# Fitting a helical minibinder to adenylate kinase

One methionine gives this site on a Bacteroidota adenylate kinase its character. Its flexible, nonpolar side chain gathers aromatic rings from the first and third helices of a 77-residue minibinder, while elsewhere in the site the target's arginines meet the binder's aspartates.

Target sequence: MLNIVLFGPPGSGKGTQAKFLEQKYQTPQISTGDLFRYNLKNETDLGKKVRAYMDKGSLVPDEITTQMLSDELDKGKSPNGYIFDGYPRTTSQAVALDKILAEKFNEEVTVTVALVVDDEVLVQRLLERGKTSGRSDDVNEEVIRHRITEYYTKTAKVAKHYKAQGKWVEINGVGDIDEITEKLIAVINEAMIKED

Starting binder: QYYEDFLFDVYYDDYSTLMFALRLAAKGKLTDENIKSIIKKIIFDAADDEKVSKEVEKNIDKLVDILLKYIKYALAQ

In silico complex, binder last:
């Protein structure tokens, strides 16, 4: 099985790359959004819990998200593996993912790939060029920079977990979309050979 | 509707950023219009599927109002 974890800050193009990789490797994407949408739509016990947390303005605990992932993987093993997007986000979730793959499939994460983009490039992408004016734009920039900082702060913790396993790879997310995809494919193919 | 279920993804992904923005507004650093503009950008950025983006565009003011209700309620607690 090929089990890929994708990381990338908002504005990095991670979603676009995930779609290309899903098509290339025939590895279904598992995203936290899909897990929430499935469980909410089907009114599962976990979906009801998620709604209750959001109704209270509380962040959904890692345990609930992890259980949604575990239940999704119980529906059937993908023969080619998976692309994980938006999970794991914490060290606790990273440990849980490793345990879930080992226990359910006797598999492991093959590689984790992080798109790295210079903060100033991300800020410009998220602000959209040509709309800079007034105080609202300055404060929007502060919120956007907070969003980027939050991403890298959380990701640094998860990165420690996978760096310790030799599975953390960074790719420059700036440039031509096809060139970034080629670099991603090269890294993933190298990781597949090393694991075998 | 499936586009409203999308807001749980945004809420989960961007909870810290949304709370930060509301705290700035509580300090008088952001207007209601500024907050709505920020929320729109986050929602559009999270909608990376062409089909989802078109539904978001059609419903953007409603989606902003729904999400804003959730995060303002959270801040008041």
């Amino acid at each position: 099985m090929l089990n890929i974890v994708l990381f990338g800050p908002p504005g990095s193009g991670k979603g676009t790359q995930a779609k290309f990789l899903e098509q290339k490797y025939q590895t279904p994407q598992i995203s936290t959004g899909d897990l929430f949408r499935y469980n909410l739509k089907n009114e599962t016990d976990l979906g009801k819990k998620v709604r209750a947390y959001m109704d209270k303005g509380s962040l959904v605990p890692d345990e609930i998200t992890t259980q949604m992932l575990s239940d999704e993987l119980d529906k059937g093993k993908s023969p080619n593996g998976y692309i994980f997007d938006g999970y794991p986000r914490t060290t606790s979730q990273a440990v849980a993912l490793d345990k879930i793959l080992a226990e359910k499939f006797n598999e492991e994460v093959t590689v984790t790939v992080a798109l790295v983009v210079d903060d100033e490039v991300l800020v410009q992408r998220l602000l959209e060029r040509g709309k800079t004016s007034g105080r609202s734009d300055d404060v929007n920039e502060e919120v956007i920079r907070h969003r980027i900082t939050e991403y890298y702060t959380k990701t640094a913790k998860v990165a420690k977990h996978y760096k310790a396993q030799g599975k953390w790879v960074e790719i420059n997310g700036v440039g031509d979309i096809d060139e970034i995809t080629e670099k991603l494919i090269a890294v993933i193919n190298e990781a597949m050979i090393k694991e075998d | 509707q499936y586009y409203e279920d999308f807001l749980f993804d945004v809420y989960y992904d961007d909870y810290s950023t949304l709370m930060f923005a509301l705290r700035l507004a509580a300090k008088g650093k952001l207007t209601d219009e500024n907050i709505k503009s920020i929320i729109k950008k986050i929602i559009f950025d999270a909608a990376d599927d062409e089909k989802v983006s078109k539904e978001v565009e059609k419903n953007i003011d409603k989606l902003v109002d729904i999400l804003l209700k959730y995060i303002k309620y959270a801040l008041a607690q």

That methionine is target Met54, and the arginines are Arg37, Arg89 and Arg147. All structures here are predicted, and designs are ranked by a computational score, not by experiment. Each variant is made from the best design so far and compared with it. Close-ups show the old side chain in gray, the new one in orange and target residues in blue.

## The first helix and its neighbors

In trial 1, binder Asp5 became leucine and Phe20 became valine. The aspartate had rested against target Arg37 and Leu40, and the ring against target Glu142, Val143 and His146. The variant had no confident pose from which to read new contacts, and it ranked worse. Valine may be too short to replace the ring, although either edit could be responsible.

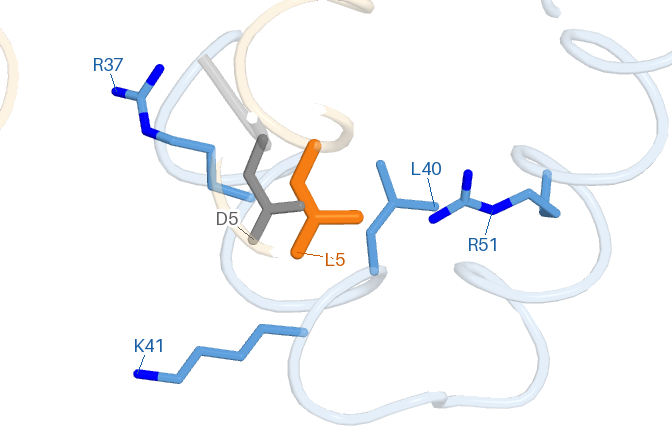
Binder Asp5 to leucine, with target Arg37, Leu40, Lys41 and Arg51. Dashes in these pictures mark polar contacts in a single prediction; the text goes by what most predictions agree on, which may be fewer bonds.

Trial 2 put glutamine in place of binder Tyr11, which packed on target Met54, Gly57 and Ser58 and hydrogen-bonded to the backbone of Gly57 and Ser58. Glutamine only grazed target Gly57, Ser58 and Leu59, and binder Tyr15 lost its packing on Ser58. The design ranked worse. Glutamine can form hydrogen bonds, but it probably lacks the broad, rigid surface that seats tyrosine against this loop.

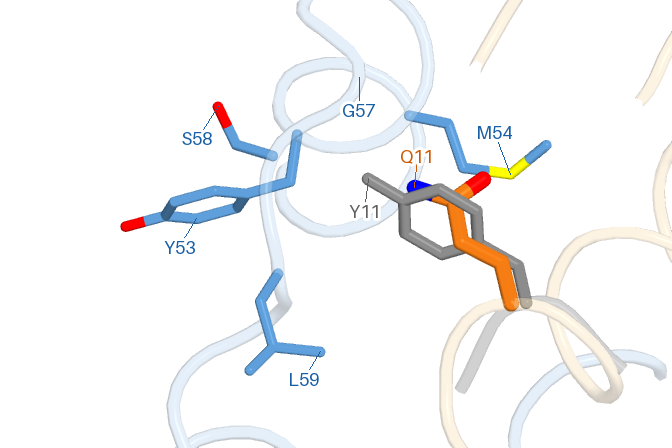
Binder Tyr11 to glutamine, with target Tyr53, Met54, Gly57, Ser58 and Leu59.

Trial 3 changed binder Asp9 to alanine and the loop residue Asp45 to proline. Asp9 had packed on target Gly33 and formed a salt bridge with Arg37, while Asp45 paired with target Arg147. No confident pose emerged, and the variant ranked far worse. Removing both acids may weaken the match to an arginine-rich surface, but this does not show that either salt bridge is essential.

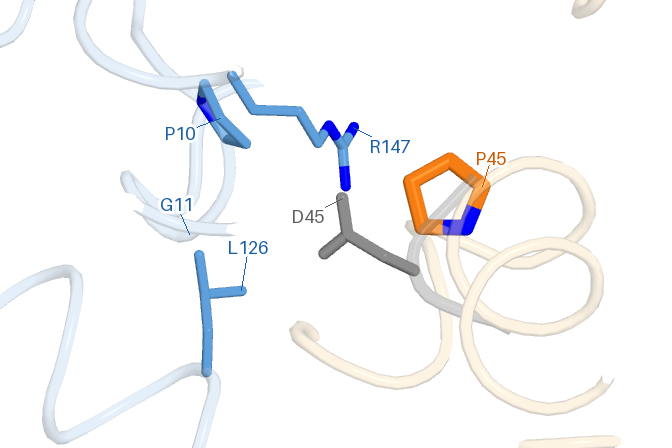
Binder Asp45 to proline, with target Pro10, Gly11, Leu126 and Arg147.

In trial 4, binder Leu24, which lay against target Glu142, became isoleucine. Binder Asn34, which brushed target Ser136 and Asn140 from the second helix, became tyrosine. The variant could not be placed confidently and ranked worse. Isoleucine's branching near the backbone suits helices less well, and tyrosine adds bulk at the rim, so either might contribute.

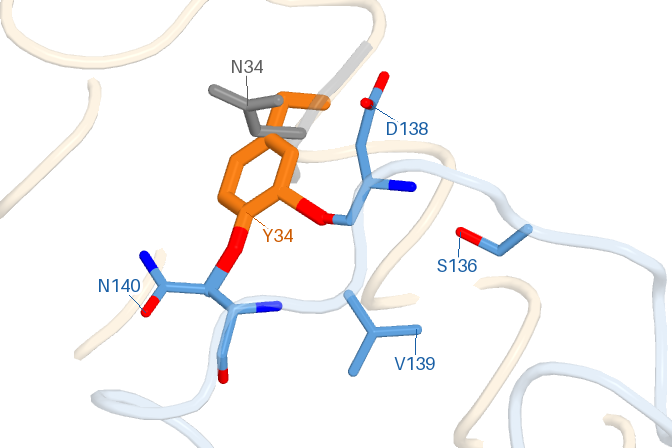
Binder Asn34 to tyrosine, with target Ser136, Asp138, Val139 and Asn140.

## The third helix and the target loop

Trial 5 exchanged binder Leu30, a loop residue touching target Val139, for serine, and binder Tyr70, on target Met54 and Asp55, for phenylalanine. Serine made no steady contact, phenylalanine kept only Met54, and binder Asp9 lost its salt bridge to target Arg37. The design ranked about the same and did not displace the start. The lost contacts seem to matter little, at least while a ring stays on the methionine.

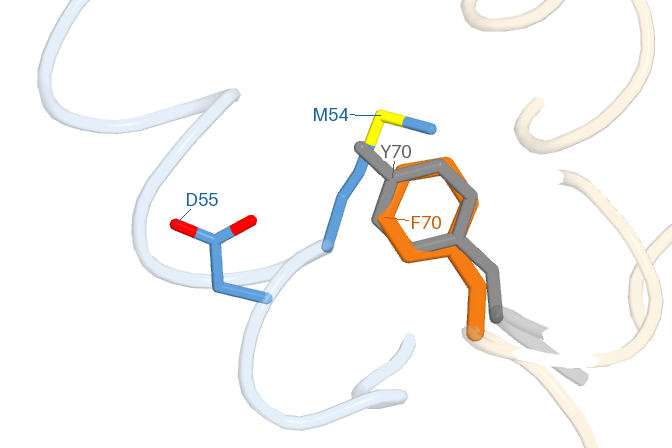
Binder Tyr70 to phenylalanine, with target Met54 and Asp55.

Trial 6 substituted lysine for binder Tyr73, which packed on target Lys56. The new side chain hydrogen-bonded to the backbone of target Asp55. Elsewhere, binder Asp9 lost its salt bridge to target Arg37, and binder Tyr15 its packing on target Ser58. The design ranked better and became the running best. Lysine's long, flexible chain probably helps its amine reach a backbone carbonyl, and positive charge suits the C-terminal end of a target helix.

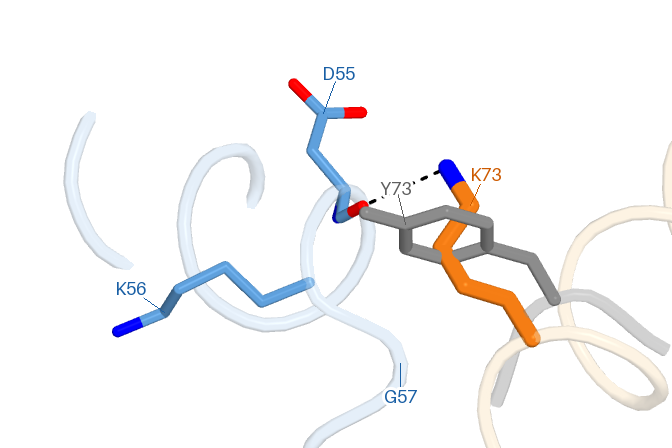
Binder Tyr73 to lysine, with target Asp55, Lys56 and Gly57.

Trial 7 turned binder Tyr11 into aspartate and Asn34 into histidine. The tyrosine had engaged target Met54, Gly57 and Ser58, whereas the asparagine scarcely reached target Ser136 and Asn140. There was no confident pose, and the design ranked far worse. Histidine's part is unknown, but the result agrees with trial 2: a polar side chain without a ring seems a poor replacement for Tyr11.

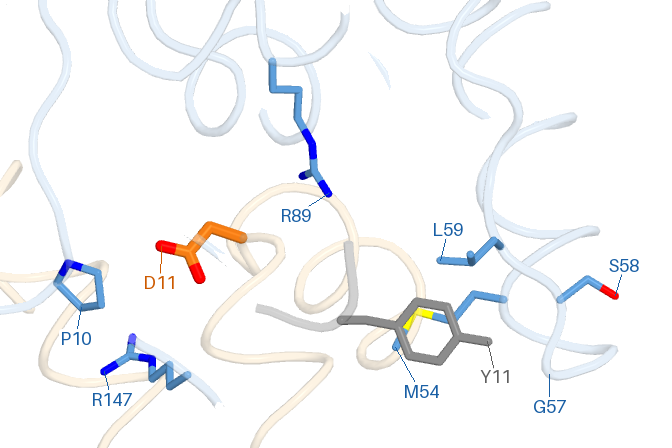
Binder Tyr11 to aspartate, laid onto the earlier design's pose, with target Pro10, Met54, Gly57, Ser58, Leu59, Arg89 and Arg147.

## The nonpolar patch around target Met54

In trial 8, binder Leu7 became isoleucine and Phe8 became alanine, both in the first helix. Leu7 had barely touched target Met54, while Phe8 packed on target Leu40, Val50 and Met54. Isoleucine remained marginal, and alanine settled against target Phe36 and Met54. Binder Glu4 gained a salt bridge to target Arg51, and binder Tyr11 and Tyr15 gained packing on target Val60 and Ser58, respectively, although binder Tyr70 lost a hydrogen bond to target Asp55.

This design ranked better and took the lead. A smaller side chain may let the helix sit closer and engage its other residues, but the edits were not tested separately.

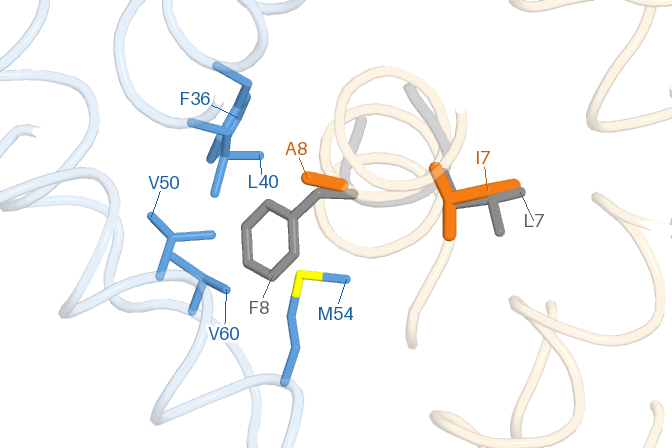
Binder Phe8 to alanine and Leu7 to isoleucine, with target Phe36, Leu40, Val50, Met54 and Val60.

Trial 9 replaced binder Ala8, on target Phe36 and Met54, with leucine, and binder Leu24, on target Glu142, with alanine. Leu8 kept the existing partners and added target Leu40 and Val50. Ala24 made no steady contact, and binder Asp45 stopped packing on target Arg147. The design ranked far worse. Bulk at position 8 may shift the helix, or the loss at position 24 may outweigh the extra packing.

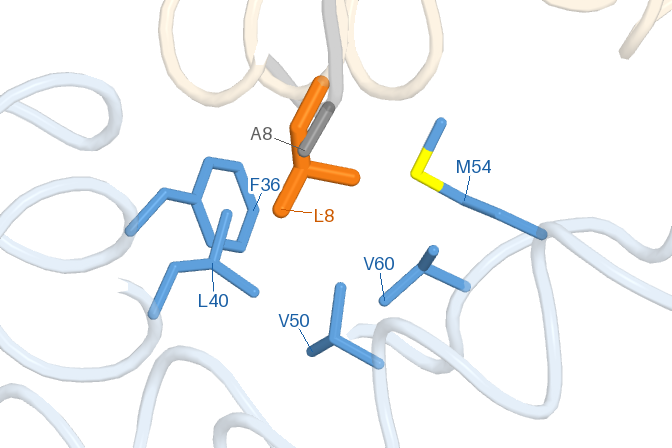
Binder Ala8 to leucine, with target Phe36, Leu40, Val50, Met54 and Val60.

## The target arginines and the binder loop

Trial 10 changed binder Phe6, which grazed target Arg37, to leucine, and binder Asp45, which packed and formed a salt bridge with target Arg147, to proline. Leucine had no steady partner, and proline barely reached target Arg129. Binder Ile42 gained a backbone hydrogen bond to Arg147, and binder Ile7 now packed on target Met54 while Ala8 ceased to. Hydrogen bonds from binder Tyr11 to the target Gly57 backbone and from binder Tyr12 to target Thr65 disappeared.

The design ranked better and was carried forward. Proline may stiffen the loop so that nearby backbone meets the arginine, though Leu6 could also contribute. The same proline appeared in trial 3, which suggests that the fall there involved Ala9 or the different background.

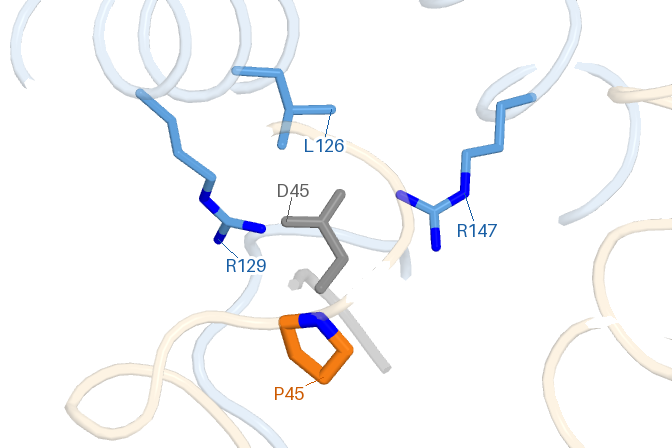
Binder Asp45 to proline, with target Leu126, Arg129 and Arg147.

In trial 11, binder Asn34 became glutamine and the loop residue Lys51 became glutamate. Neither position touched the target steadily before or after. The design ranked about the same, leaving the best unchanged. Even a charge reversal can pass unnoticed, presumably because the side chain faces solvent.

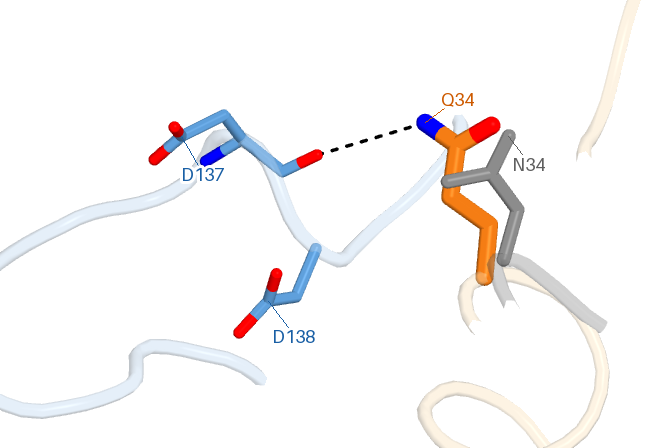
Binder Asn34 to glutamine, with target Asp137 and Asp138.

Trial 12 put alanine at binder Asp13, a first-helix residue that packed against target Arg89 and formed a salt bridge with it. Alanine barely touched the arginine, and the design ranked far worse. This edit stood alone, so the missing charge pair is the likely cause.

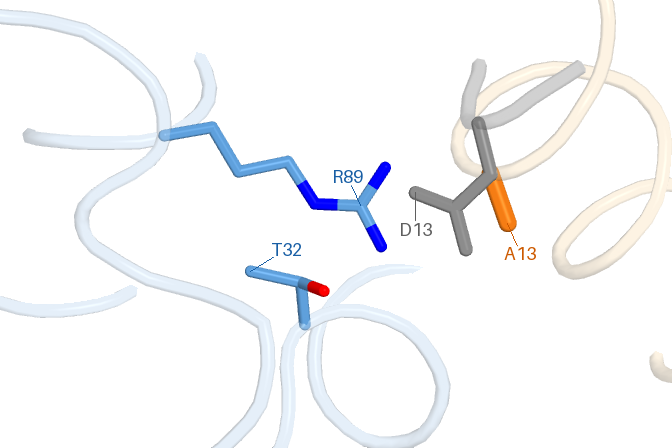
Binder Asp13 to alanine, with target Thr32 and Arg89.

Trial 13 lengthened binder Asp49, a loop residue lightly touching target Gly13 and Thr16, to glutamate. The variant had no confident pose and ranked far worse. The contacts do not explain this, though the loop's shape may depend on the shorter acid.

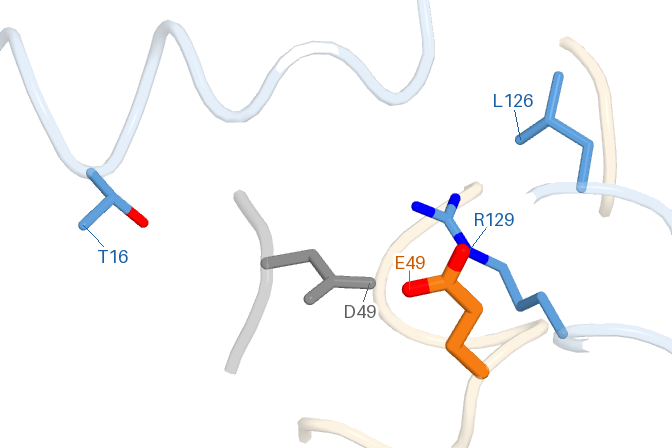
Binder Asp49 to glutamate, laid onto the earlier design's pose, with target Thr16, Leu126 and Arg129.

## Around the target helix bearing Val143

In trial 14, binder Asn34, without a steady partner, became glutamine, and binder Ile43, which grazed target Arg147, became methionine. No confident pose was found, and the design ranked far worse. Since Gln34 was tolerated in trial 11, suspicion falls on Met43, which might disturb the packing of the binder's second helix.

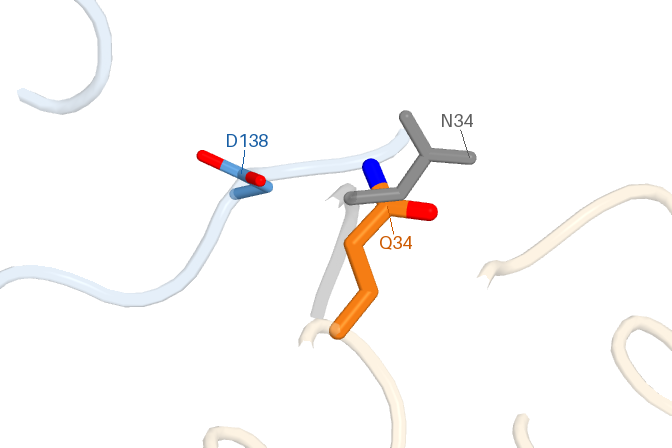
Binder Asn34 to glutamine, with target Asp138.

Trial 15 introduced glutamine at binder Phe20, whose ring lay across target Glu142, Val143 and His146. The variant could not be placed confidently and ranked far worse. This patch probably favors a broad nonpolar face, which neither glutamine nor the valine of trial 1 supplies.

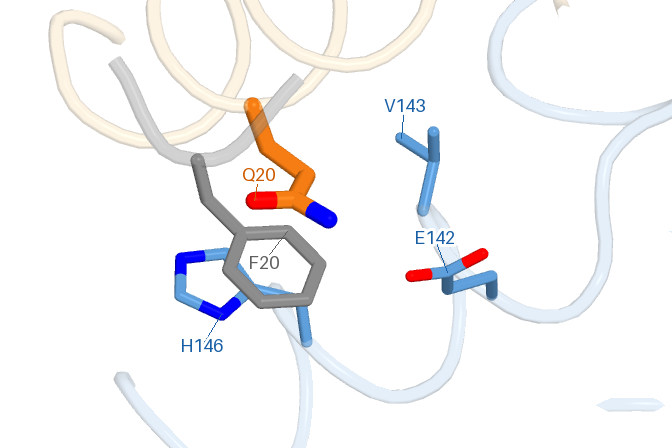
Binder Phe20 to glutamine, with target Glu142, Val143 and His146.

Trial 16 changed binder Ile43, barely touching target Arg147, to glutamate, and binder Lys51, with no steady contact, to tyrosine. The prediction gave no confident pose, and the design ranked far worse. Target contacts offer little explanation. A structural role for Ile43 would fit both this result and trial 14, although Tyr51 cannot be excluded.

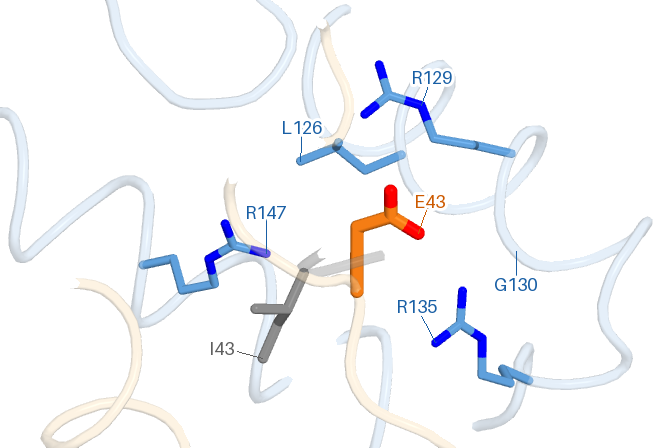
Binder Ile43 to glutamate, with target Leu126, Arg129, Gly130, Arg135 and Arg147.

## The whole interface

The overall best is the design from trial 10, carrying Leu6, Ile7, Ala8, Pro45 and Lys73. It ranked far better than the start, and its predicted interface is confident.

Final binder: QYYEDLIADVYYDDYSTLMFALRLAAKGKLTDENIKSIIKKIIFPAADDEKVSKEVEKNIDKLVDILLKYIKKALAQ

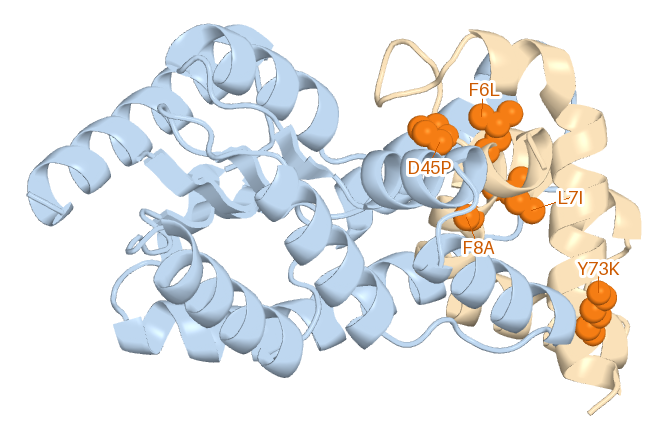
The final complex, with the target pale blue, the binder pale orange and side chains that differ from the start as orange spheres.

The predictions favor a binder whose first helix carries the interface. Single edits support a tyrosine at position 11 against target Met54 and the adjoining loop, an acid at 13 facing target Arg89, and an aromatic ring at 20 over target Val143 and His146. Binder Tyr12, Asp14 and Tyr15 also engage the target, including Val60, Arg147 and Leu59 respectively, but were never varied.

Around this core, the rankings favor lysine at binder position 73, reaching the backbone of target Asp55. They also favor a small Ala8 together with Ile7, and Pro45 together with Leu6, each supported only as a pair. The changes to avoid are replacing the rings at binder positions 11 and 20 with smaller polar side chains and removing the charge at 13. Binder Asp49 is best kept despite its slight contacts, as are Asp9, Leu24 and Ile43 on the weaker evidence of paired edits.